# Reading a Minibinder Interface Through Its Mutations

The target is ADP-ribosyl cyclase/cyclic ADP-ribose hydrolase from Mesangiospermae.

Target sequence: MPPPPSSSHKYHVFLSFRGEDTRKTFTDHLYSNLVQAGVNTFRDDEELRKGTEIRSELIQAIEDSMISIVIFSKNYASSSWCLDELLKILECREQHGQLVIPIFYDVNPSEVRRQAGTFDKALSKHKKRFGKEKVARWKAAVKEAANLSGRDLQNVEDGYSNFLKLDFLTFLYW

Starting binder sequence: MSEEEKEMRIEVPGAVLKLVLYPNGKAALYLGSDAQKKYSGDKDFVYELNDRGVELLKRFFEEISR

Co-folded model of the target and the binder:
């Protein structure tokens, strides 16, 4: 099924991450493994954020991706760029059916889902500069992204139990 | 159309990601991470994908096999 004329999916995967937290220790490894597996992957590089107006290239990359992987880390919410990127990712999910995968890197998943701890502090600091309404949108986006697969799990009780039993052997080697 | 299970496993320092497309048309995402283990115990996150996610994952596996 070809998508509408505007989406040829230039990328299979878009990576959203806080470079200071994850680039050298996690994101570069994920990127390399995806590329080695034949997955066209866009990595939002710090140089794109430092240079000219990168919003159009970044927006296009998100829109042209099949899957967005959001790597939550300690300082993810400290970056208004990451938070705006997340808003666009969720917009694309809603409008274009993009799959969004949250990964929690060295951060408590519960704190991300509840916007507590370092996430609460970061989002609260943004209020003065960006206003209550913008911060409320960012908080909602973090909550939604961090809980995406939880909704699916809650919707498949009996069938999911059988599904898990069939796959349990593959988890024994993590 | 009896197809075998399709799977992609990506292992990186501190995390494992696995995408699975089952012959019965269901799909799952498995996530295990050091943060998850530290704060949530040893259980991995397992997400069953909805119909849109299944359709997208089918295209994903078709495209990466080229």
């Amino acid at each position: 099924m070809p998508p509408p004329p505007s989406s040829s999916h230039k990328y299979h995967v878009f990576l959203s991450f806080r470079g200071e937290d994850t680039r050298k220790t996690f994101t570069d490894h994920l990127y390399s493994n995806l590329v080695q597996a034949g997955v066209n992957t866009f990595r939002d590089d710090e140089e794109l954020r430092k240079g000219t107006e990168i919003r159009s290239e970044l927006i296009q990359a998100i829109e042209d991706s099949m899957i967005s992987i959001v790597i939550f880390s300690k300082n993810y919410a400290s970056s208004s760029w990451c938070l705006d990127e997340l808003l666009k990712i969720l917009e694309c999910r809603e409008q274009h059916g993009q799959l969004v995968i949250p990964i929690f890197y060295d951060v408590n998943p519960s704190e991300v889902r509840r916007q507590a701890g370092t996430f609460d502090k970061a989002l609260s600091k943004h209020k003065k500069r960006f206003g209550k309404e913008k911060v409320a949108r960012w908080k909602a986006a973090v909550k939604e992204a961090a809980n995406l697969s939880g909704r699916d799990l809650q919707n498949v009780e009996d069938g999911y139990s059988n599904f898990l039993k069939l796959d349990f052997l593959t988890f024994l080697y993590w | 159309m009896s197809e075998e299970e399709k799977e992609m496993r990506i292992e990186v320092p501190g995390a494992v990601l696995k995408l699975v497309l089952y012959p019965n048309g269901k799909a799952a995402l498995y996530l295990g991470s050091d943060a998850q283990k530290k704060y949530s115990g040893d259980k991995d996150f397992v997400y069953e994908l909805n119909d849109r996610g299944v359709e997208l994952l089918k295209r994903f596996f078709e495209e990466i096999s080229r």

All structures and binding outcomes here are computed, not measured.

## Tyrosine 30 to arginine, aspartate 44 to asparagine

Q: In the starting design, our first reference, binder Tyr30 hydrogen-bonds to target Asp167, while binder Asp44 has no steady partner. With arginine and asparagine in their places, is predicted binding stronger or weaker?

A: Weaker, with no reliable bound structure. Losing the tyrosine's hydrogen bond may matter, but either mutation could be responsible.

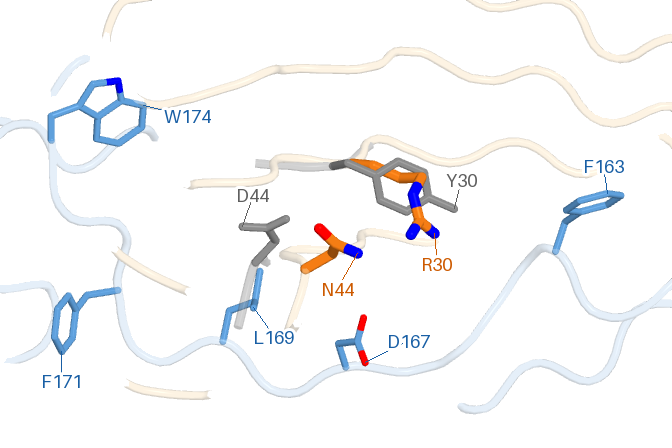
Tyrosine 30 to arginine and aspartate 44 to asparagine (old side chains gray, new orange), with target Asp167 and Phe171 in blue. Dashes in these pictures mark polar contacts in a single prediction; the text follows the consensus of the predictions, so the two can differ.

## Phenylalanine 60 to glutamate

Q: Phe60, on the binder's second helix, rests against target His12, Val39, Met66 and Ile67. Does glutamate leave predicted binding intact?

A: No, it severely impairs it, and the binder's placement becomes uncertain. This largely nonpolar patch probably cannot accommodate a charge.

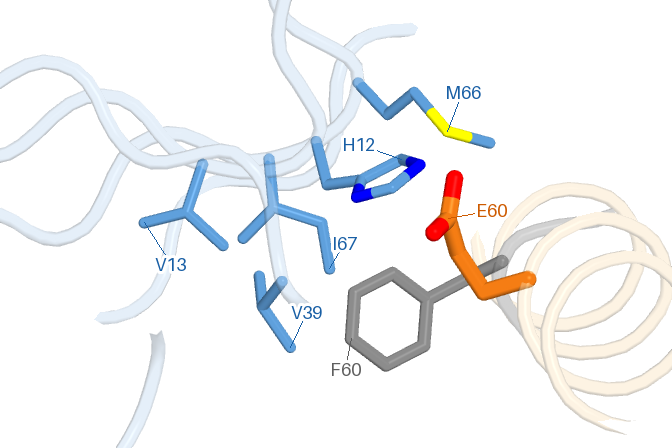
Phenylalanine 60 to glutamate, overlaid on the reference pose, with target His12, Val39, Met66 and Ile67.

## Lysine 18 to threonine, tyrosine 47 to phenylalanine

Q: On the binder's strands, Lys18 lacks a steady contact and Tyr47 meets target Ser149 and Leu153. How does predicted affinity change with threonine and phenylalanine, respectively?

A: It falls sharply. No dependable structure emerges, and the effects of removing the charge and the hydroxyl cannot be separated.

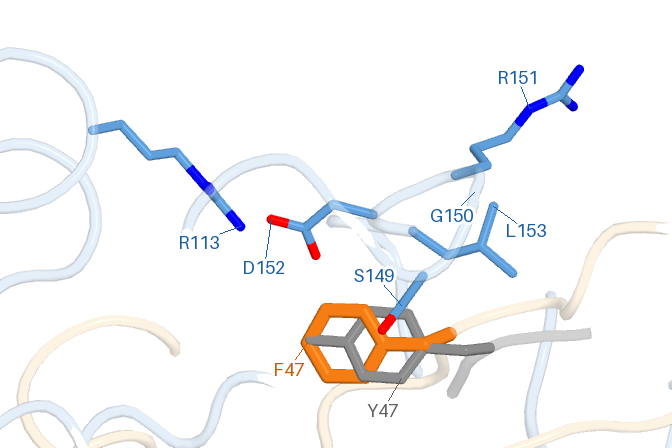
Tyrosine 47 to phenylalanine, with target Ser149 and Leu153.

## Isoleucine 64 to valine

Q: Ile64, on the binder's second helix, touches target His12 and Val39. Is the valine candidate predicted to bind more strongly or more weakly?

A: Neither, so the reference stays. The binder shifts but valine keeps both contacts, suggesting that isoleucine's extra carbon is dispensable.

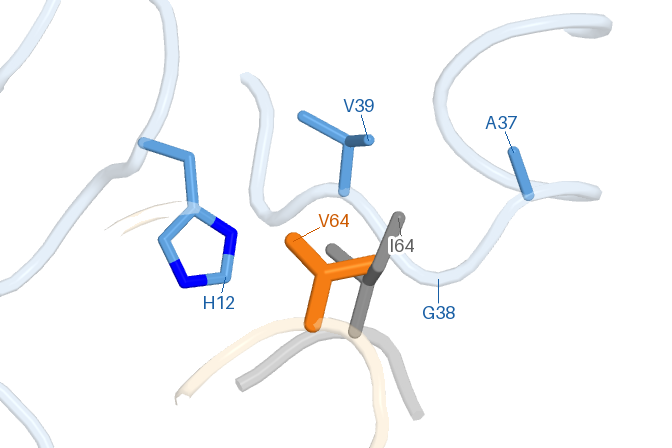
Isoleucine 64 to valine, with target His12 and Val39.

## Glycine 32 to isoleucine, glutamate 63 to valine

Q: Binder Gly32 has no steady partner, while binder Glu63 hydrogen-bonds to target His12 and touches target Met66. Does predicted binding survive isoleucine at 32 and valine at 63 intact?

A: No, it weakens, and the binder has no clear placement. The lost hydrogen bond or crowding in the third strand could contribute.

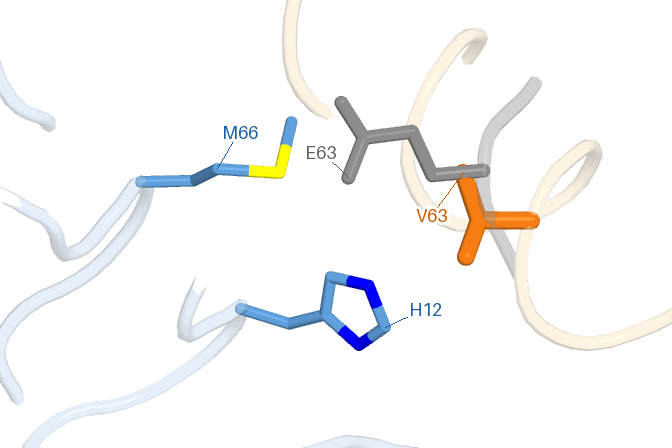
Glutamate 63 to valine, with target His12 and Met66.

## Tyrosine 47 to glutamine

Q: Tyr47, on the binder's fourth strand, lies against target Ser149 and Leu153. What does glutamine alone do to predicted affinity?

A: It drops steeply, leaving no trustworthy complex. In this reference, the tyrosine may provide packing that flexible glutamine cannot replace.

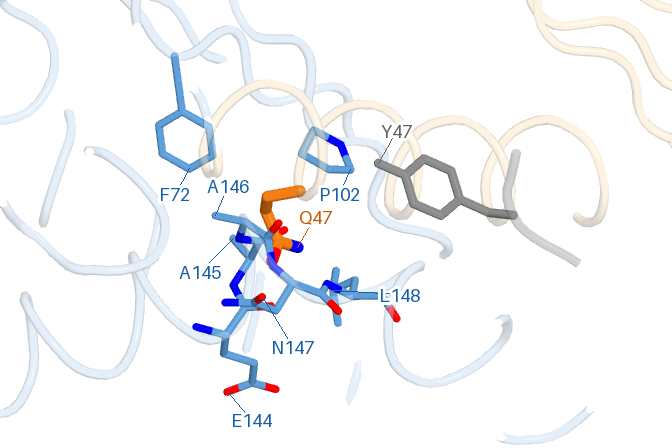
Tyrosine 47 to glutamine, overlaid on the reference pose, with target Pro102 and Leu148.

## Valine 16 to proline

Q: Val16, on the binder's second strand, makes no consistent target contact. Does proline give a stronger or weaker predicted binder?

A: A weaker one, of uncertain placement. Proline lacks a backbone amide hydrogen, so it probably disturbs the binder's own sheet.

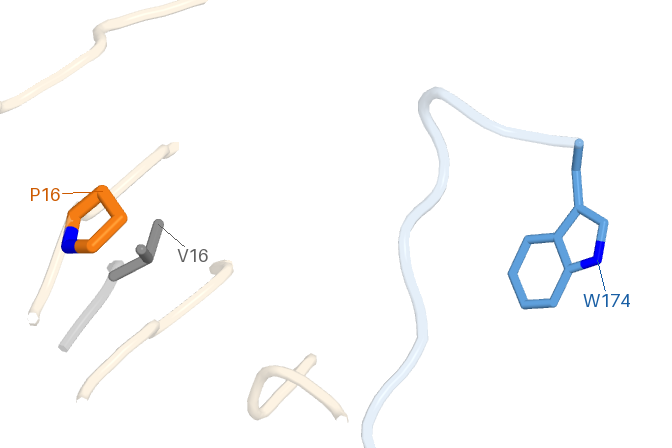
Valine 16 to proline, with target Trp174.

## Leucine 49 to asparagine

Q: Leu49, in a binder loop, nestles against target Leu99. Does asparagine preserve predicted binding?

A: No, binding is predicted to suffer greatly, with no reliable arrangement. A polar amide is likely a poor partner for the target's leucine.

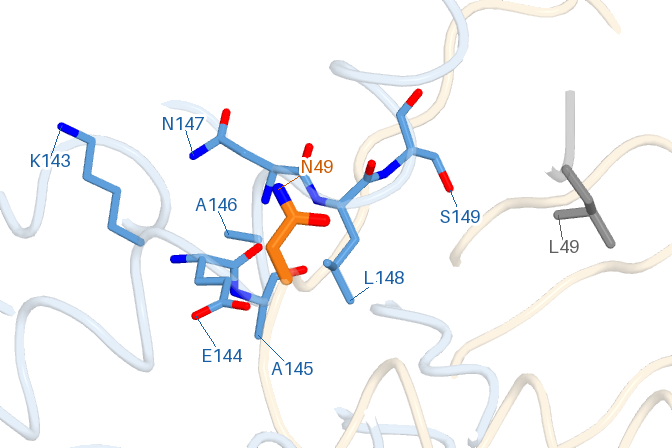
Leucine 49 to asparagine, overlaid on the reference pose, with target Asn147, Leu148 and Ser149.

## Aspartate 44 to proline

Q: Asp44 sits in a binder loop without a steady target partner. How does predicted affinity respond to proline?

A: It rises, and this candidate becomes the reference. The binder shifts, its Pro44 grazes target Phe171 and Leu172, and its Tyr47 reaches target Leu148. Proline may stiffen the loop while removing a charge near nonpolar residues.

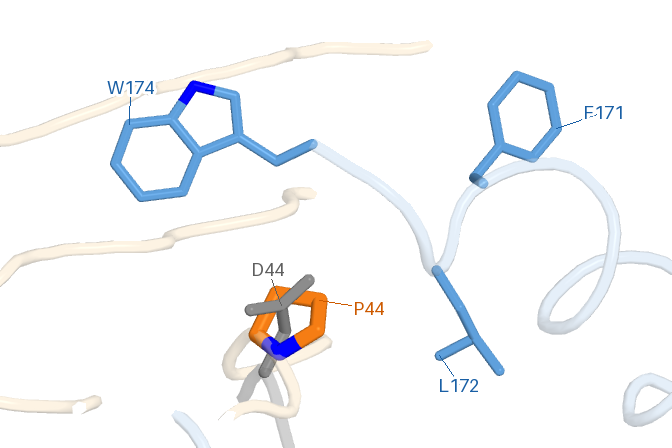
Aspartate 44 to proline, with target Phe171 and Leu172.

## Arginine 59 to alanine, arginine 66 to glycine

Q: Binder Arg59 brushes target Met66, and the binder's terminal Arg66 brushes target Ser6 and Ser7. With alanine and glycine, respectively, is predicted binding stronger or weaker?

A: Weaker. Ala59 still brushes target Met66, Gly66 has no steady partner, and binder Ala35 and Leu56 lose contact with target Phe104 and Ile67, respectively. The cost may be indirect and cannot be assigned to either mutation.

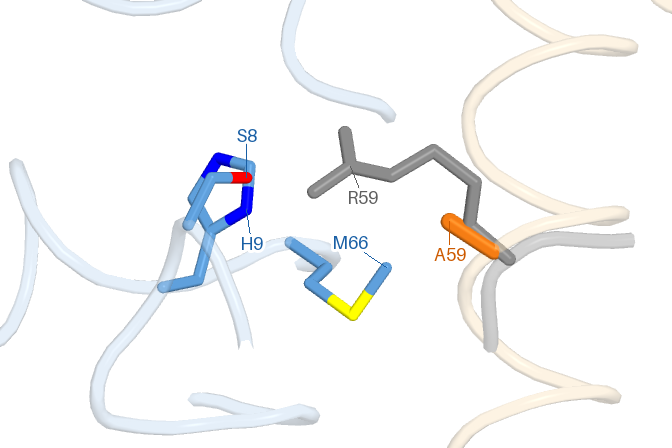
Arginine 59 to alanine, with target Met66.

## Leucine 17 to glutamate

Q: Leu17, on the binder's second strand, presses against target Ile101. Does glutamate leave predicted binding intact?

A: No, it badly damages it, and no convincing complex forms. Burying a carboxylate beside isoleucine is probably costly.

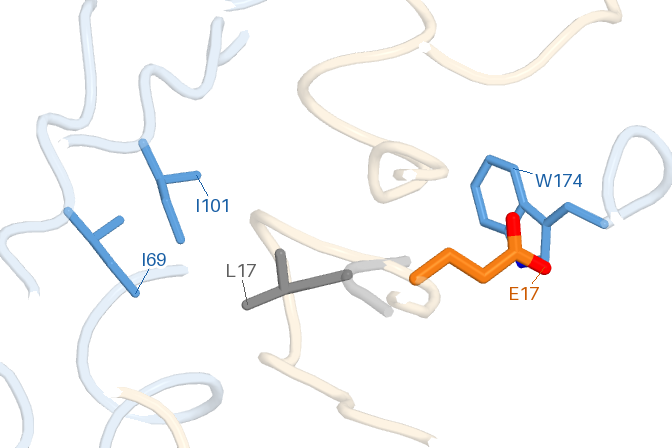
Leucine 17 to glutamate, overlaid on the reference pose, with target Ile69 and Ile101.

## Glycine 53 to glutamate

Q: Gly53, on the binder's second helix, has no steady target contact. What happens to predicted affinity with glutamate?

A: It rises, giving a new reference. Glu53 forms a salt bridge with target Arg93 and leans on target Leu99, while binder Val46 gains a backbone hydrogen bond with target Arg151. Charge pairing likely helps, as may a steadier helix.

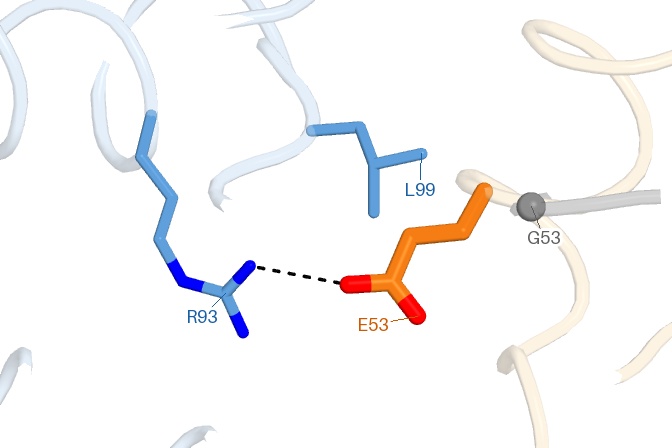
Glycine 53 to glutamate, with target Arg93 and Leu99.

## Serine 40 to tyrosine, tyrosine 47 to glutamine

Q: Ser40, on the binder's first helix, grazes target Pro109, and binder Tyr47 now only skims target Arg93, Leu99, Leu148 and Gly150. Do tyrosine at 40 and glutamine at 47 make a stronger or weaker predicted binder?

A: A stronger one, and both mutations enter the reference. Tyr40 lies against target Pro109 and Arg151, while Gln47 hydrogen-bonds to the backbone of target Val100 and touches target Leu148. Glutamine alone fares very poorly in the starting design, so the shifted pose may now suit it, or Tyr40 may offset its cost.

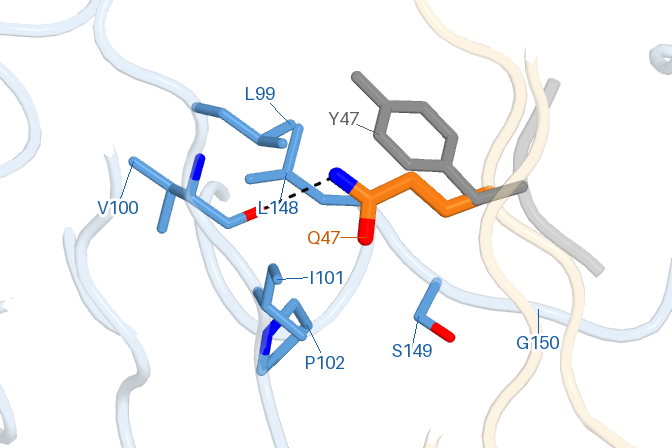
Tyrosine 47 to glutamine, with target Val100 and Leu148.

## Leucine 19 to valine, leucine 57 to histidine

Q: Binder Leu19 lightly touches target Ile67, as binder Leu57 does target Leu99. Do valine at 19 and histidine at 57 preserve predicted binding?

A: No, they greatly impair it, leaving the placement unresolved. Such faint contacts do not explain the loss; one or both leucines may support the binder's core.

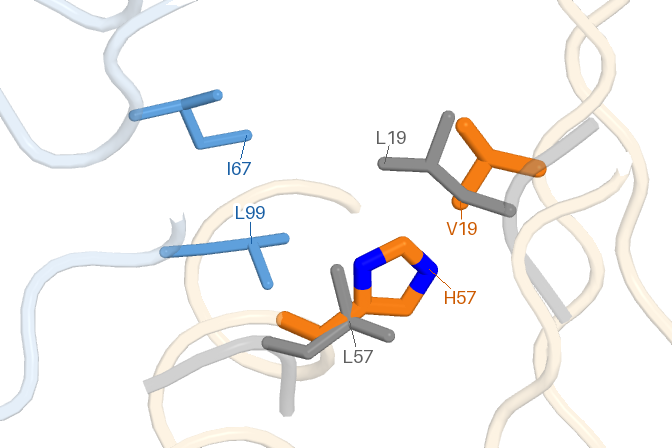
Leucine 57 to histidine and leucine 19 to valine, with target Ile67 and Leu99.

## Methionine 8 to phenylalanine

Q: Met8, on the binder's first strand, meets target Val39. How does predicted affinity change with phenylalanine?

A: It holds steady, and the reference stays. Phe8 covers target Leu34, Ala37 and Val39, but methionine apparently already supplies enough nonpolar surface.

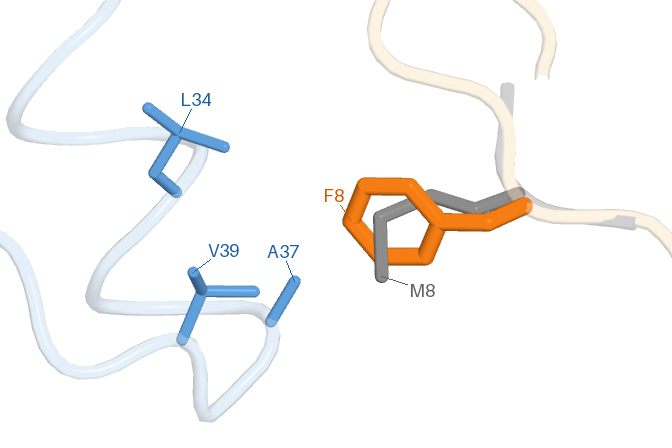
Methionine 8 to phenylalanine, with target Leu34, Ala37 and Val39.

## Lysine 37 to leucine, phenylalanine 45 to isoleucine

Q: Binder Lys37 touches target Trp174, and binder Phe45 sits among target Phe104, Pro109, Arg113, Ser149 and Gly150. With leucine and isoleucine, respectively, is predicted binding stronger or weaker?

A: Weaker. Leu37 meets target Leu172, while Ile45 retains only target Gly150. Losing the ring's broad packing is a plausible cause, though neither mutation is tested alone.

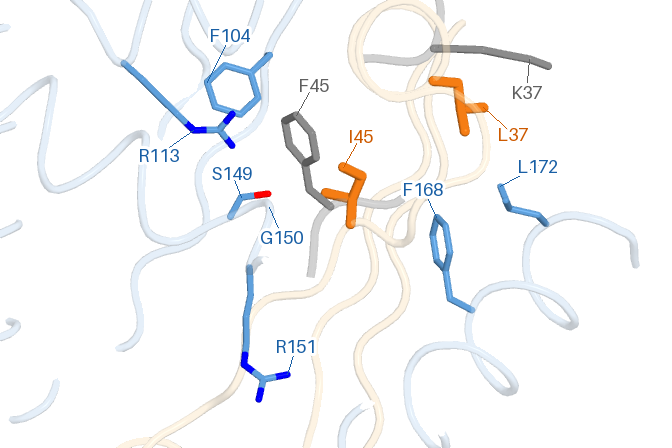
Phenylalanine 45 to isoleucine and lysine 37 to leucine, with target Phe104, Gly150 and Leu172.

## Valine 16 to lysine

Q: Binder Val16 now rests on target Phe171 and Trp174. Does lysine leave predicted binding intact?

A: Yes, essentially untouched, and the reference stays. Lys16 keeps both contacts and hydrogen-bonds to the backbone of target Phe171. Unlike proline, lysine probably preserves the strand.

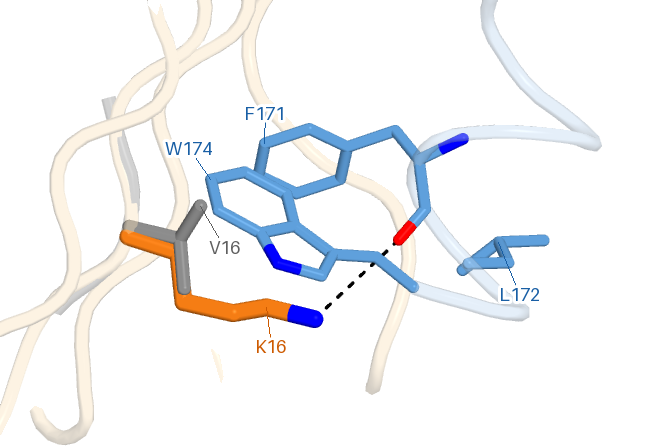
Valine 16 to lysine, with target Phe171 and Trp174.

## Glutamate 48 to tyrosine

Q: Glu48, on the binder's fourth strand, just reaches target Val156. What does tyrosine do to predicted affinity?

A: It holds steady, so the mutation is not kept. Tyr48 lies against target Leu153, Tyr160 and Leu164; the contacts do not explain why this brings no gain.

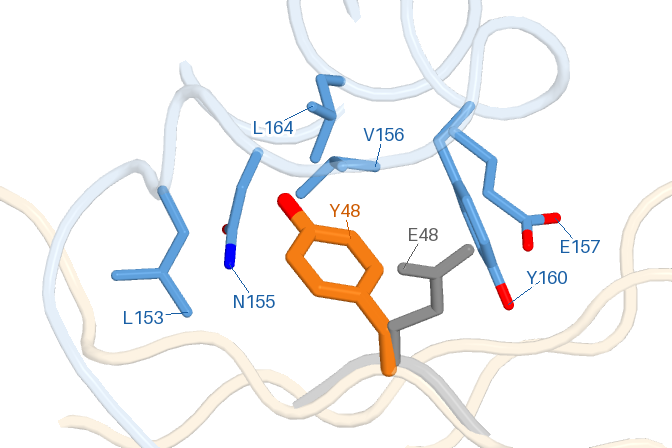
Glutamate 48 to tyrosine, with target Leu153, Tyr160 and Leu164.

## What the target wants from a binder

The best design combines aspartate 44 to proline, glycine 53 to glutamate, serine 40 to tyrosine and tyrosine 47 to glutamine. It is predicted to bind far better than the starting design.

Final binder sequence: MSEEEKEMRIEVPGAVLKLVLYPNGKAALYLGSDAQKKYYGDKPFVQELNDREVELLKRFFEEISR

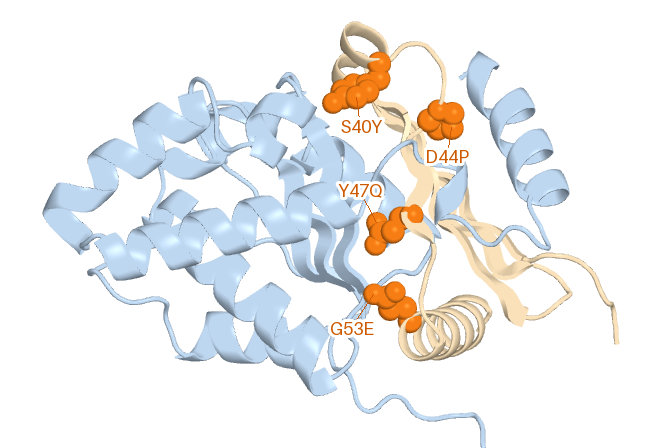
The final complex, with the target pale blue, the binder pale orange and side chains that differ from the start as orange spheres.

The predictions favor nonpolar binder side chains on the target's nonpolar surface: Phe60 against target Val39, Met66 and Ile67, Leu49 against target Leu99, and Leu17 near target Ile101. They also favor proline at binder loop position 44 and glutamate at 53, facing target Arg93.

Paired mutations give less certain support to aromatic rings at binder positions 30, 40 and 45, and to polar links from binder Lys18 and Tyr30 to target Asp167 and from binder Glu63 to target His12. The preference at binder position 47 appears to depend on its surroundings.

Binder positions 8, 16, 48 and 64 tolerate some change, though added contacts alone need not improve predicted binding. The predictions disfavor charged or polar replacements at the nonpolar anchors and proline within the second strand, and they suggest caution with residues that hardly touch the target but may hold the binder in shape.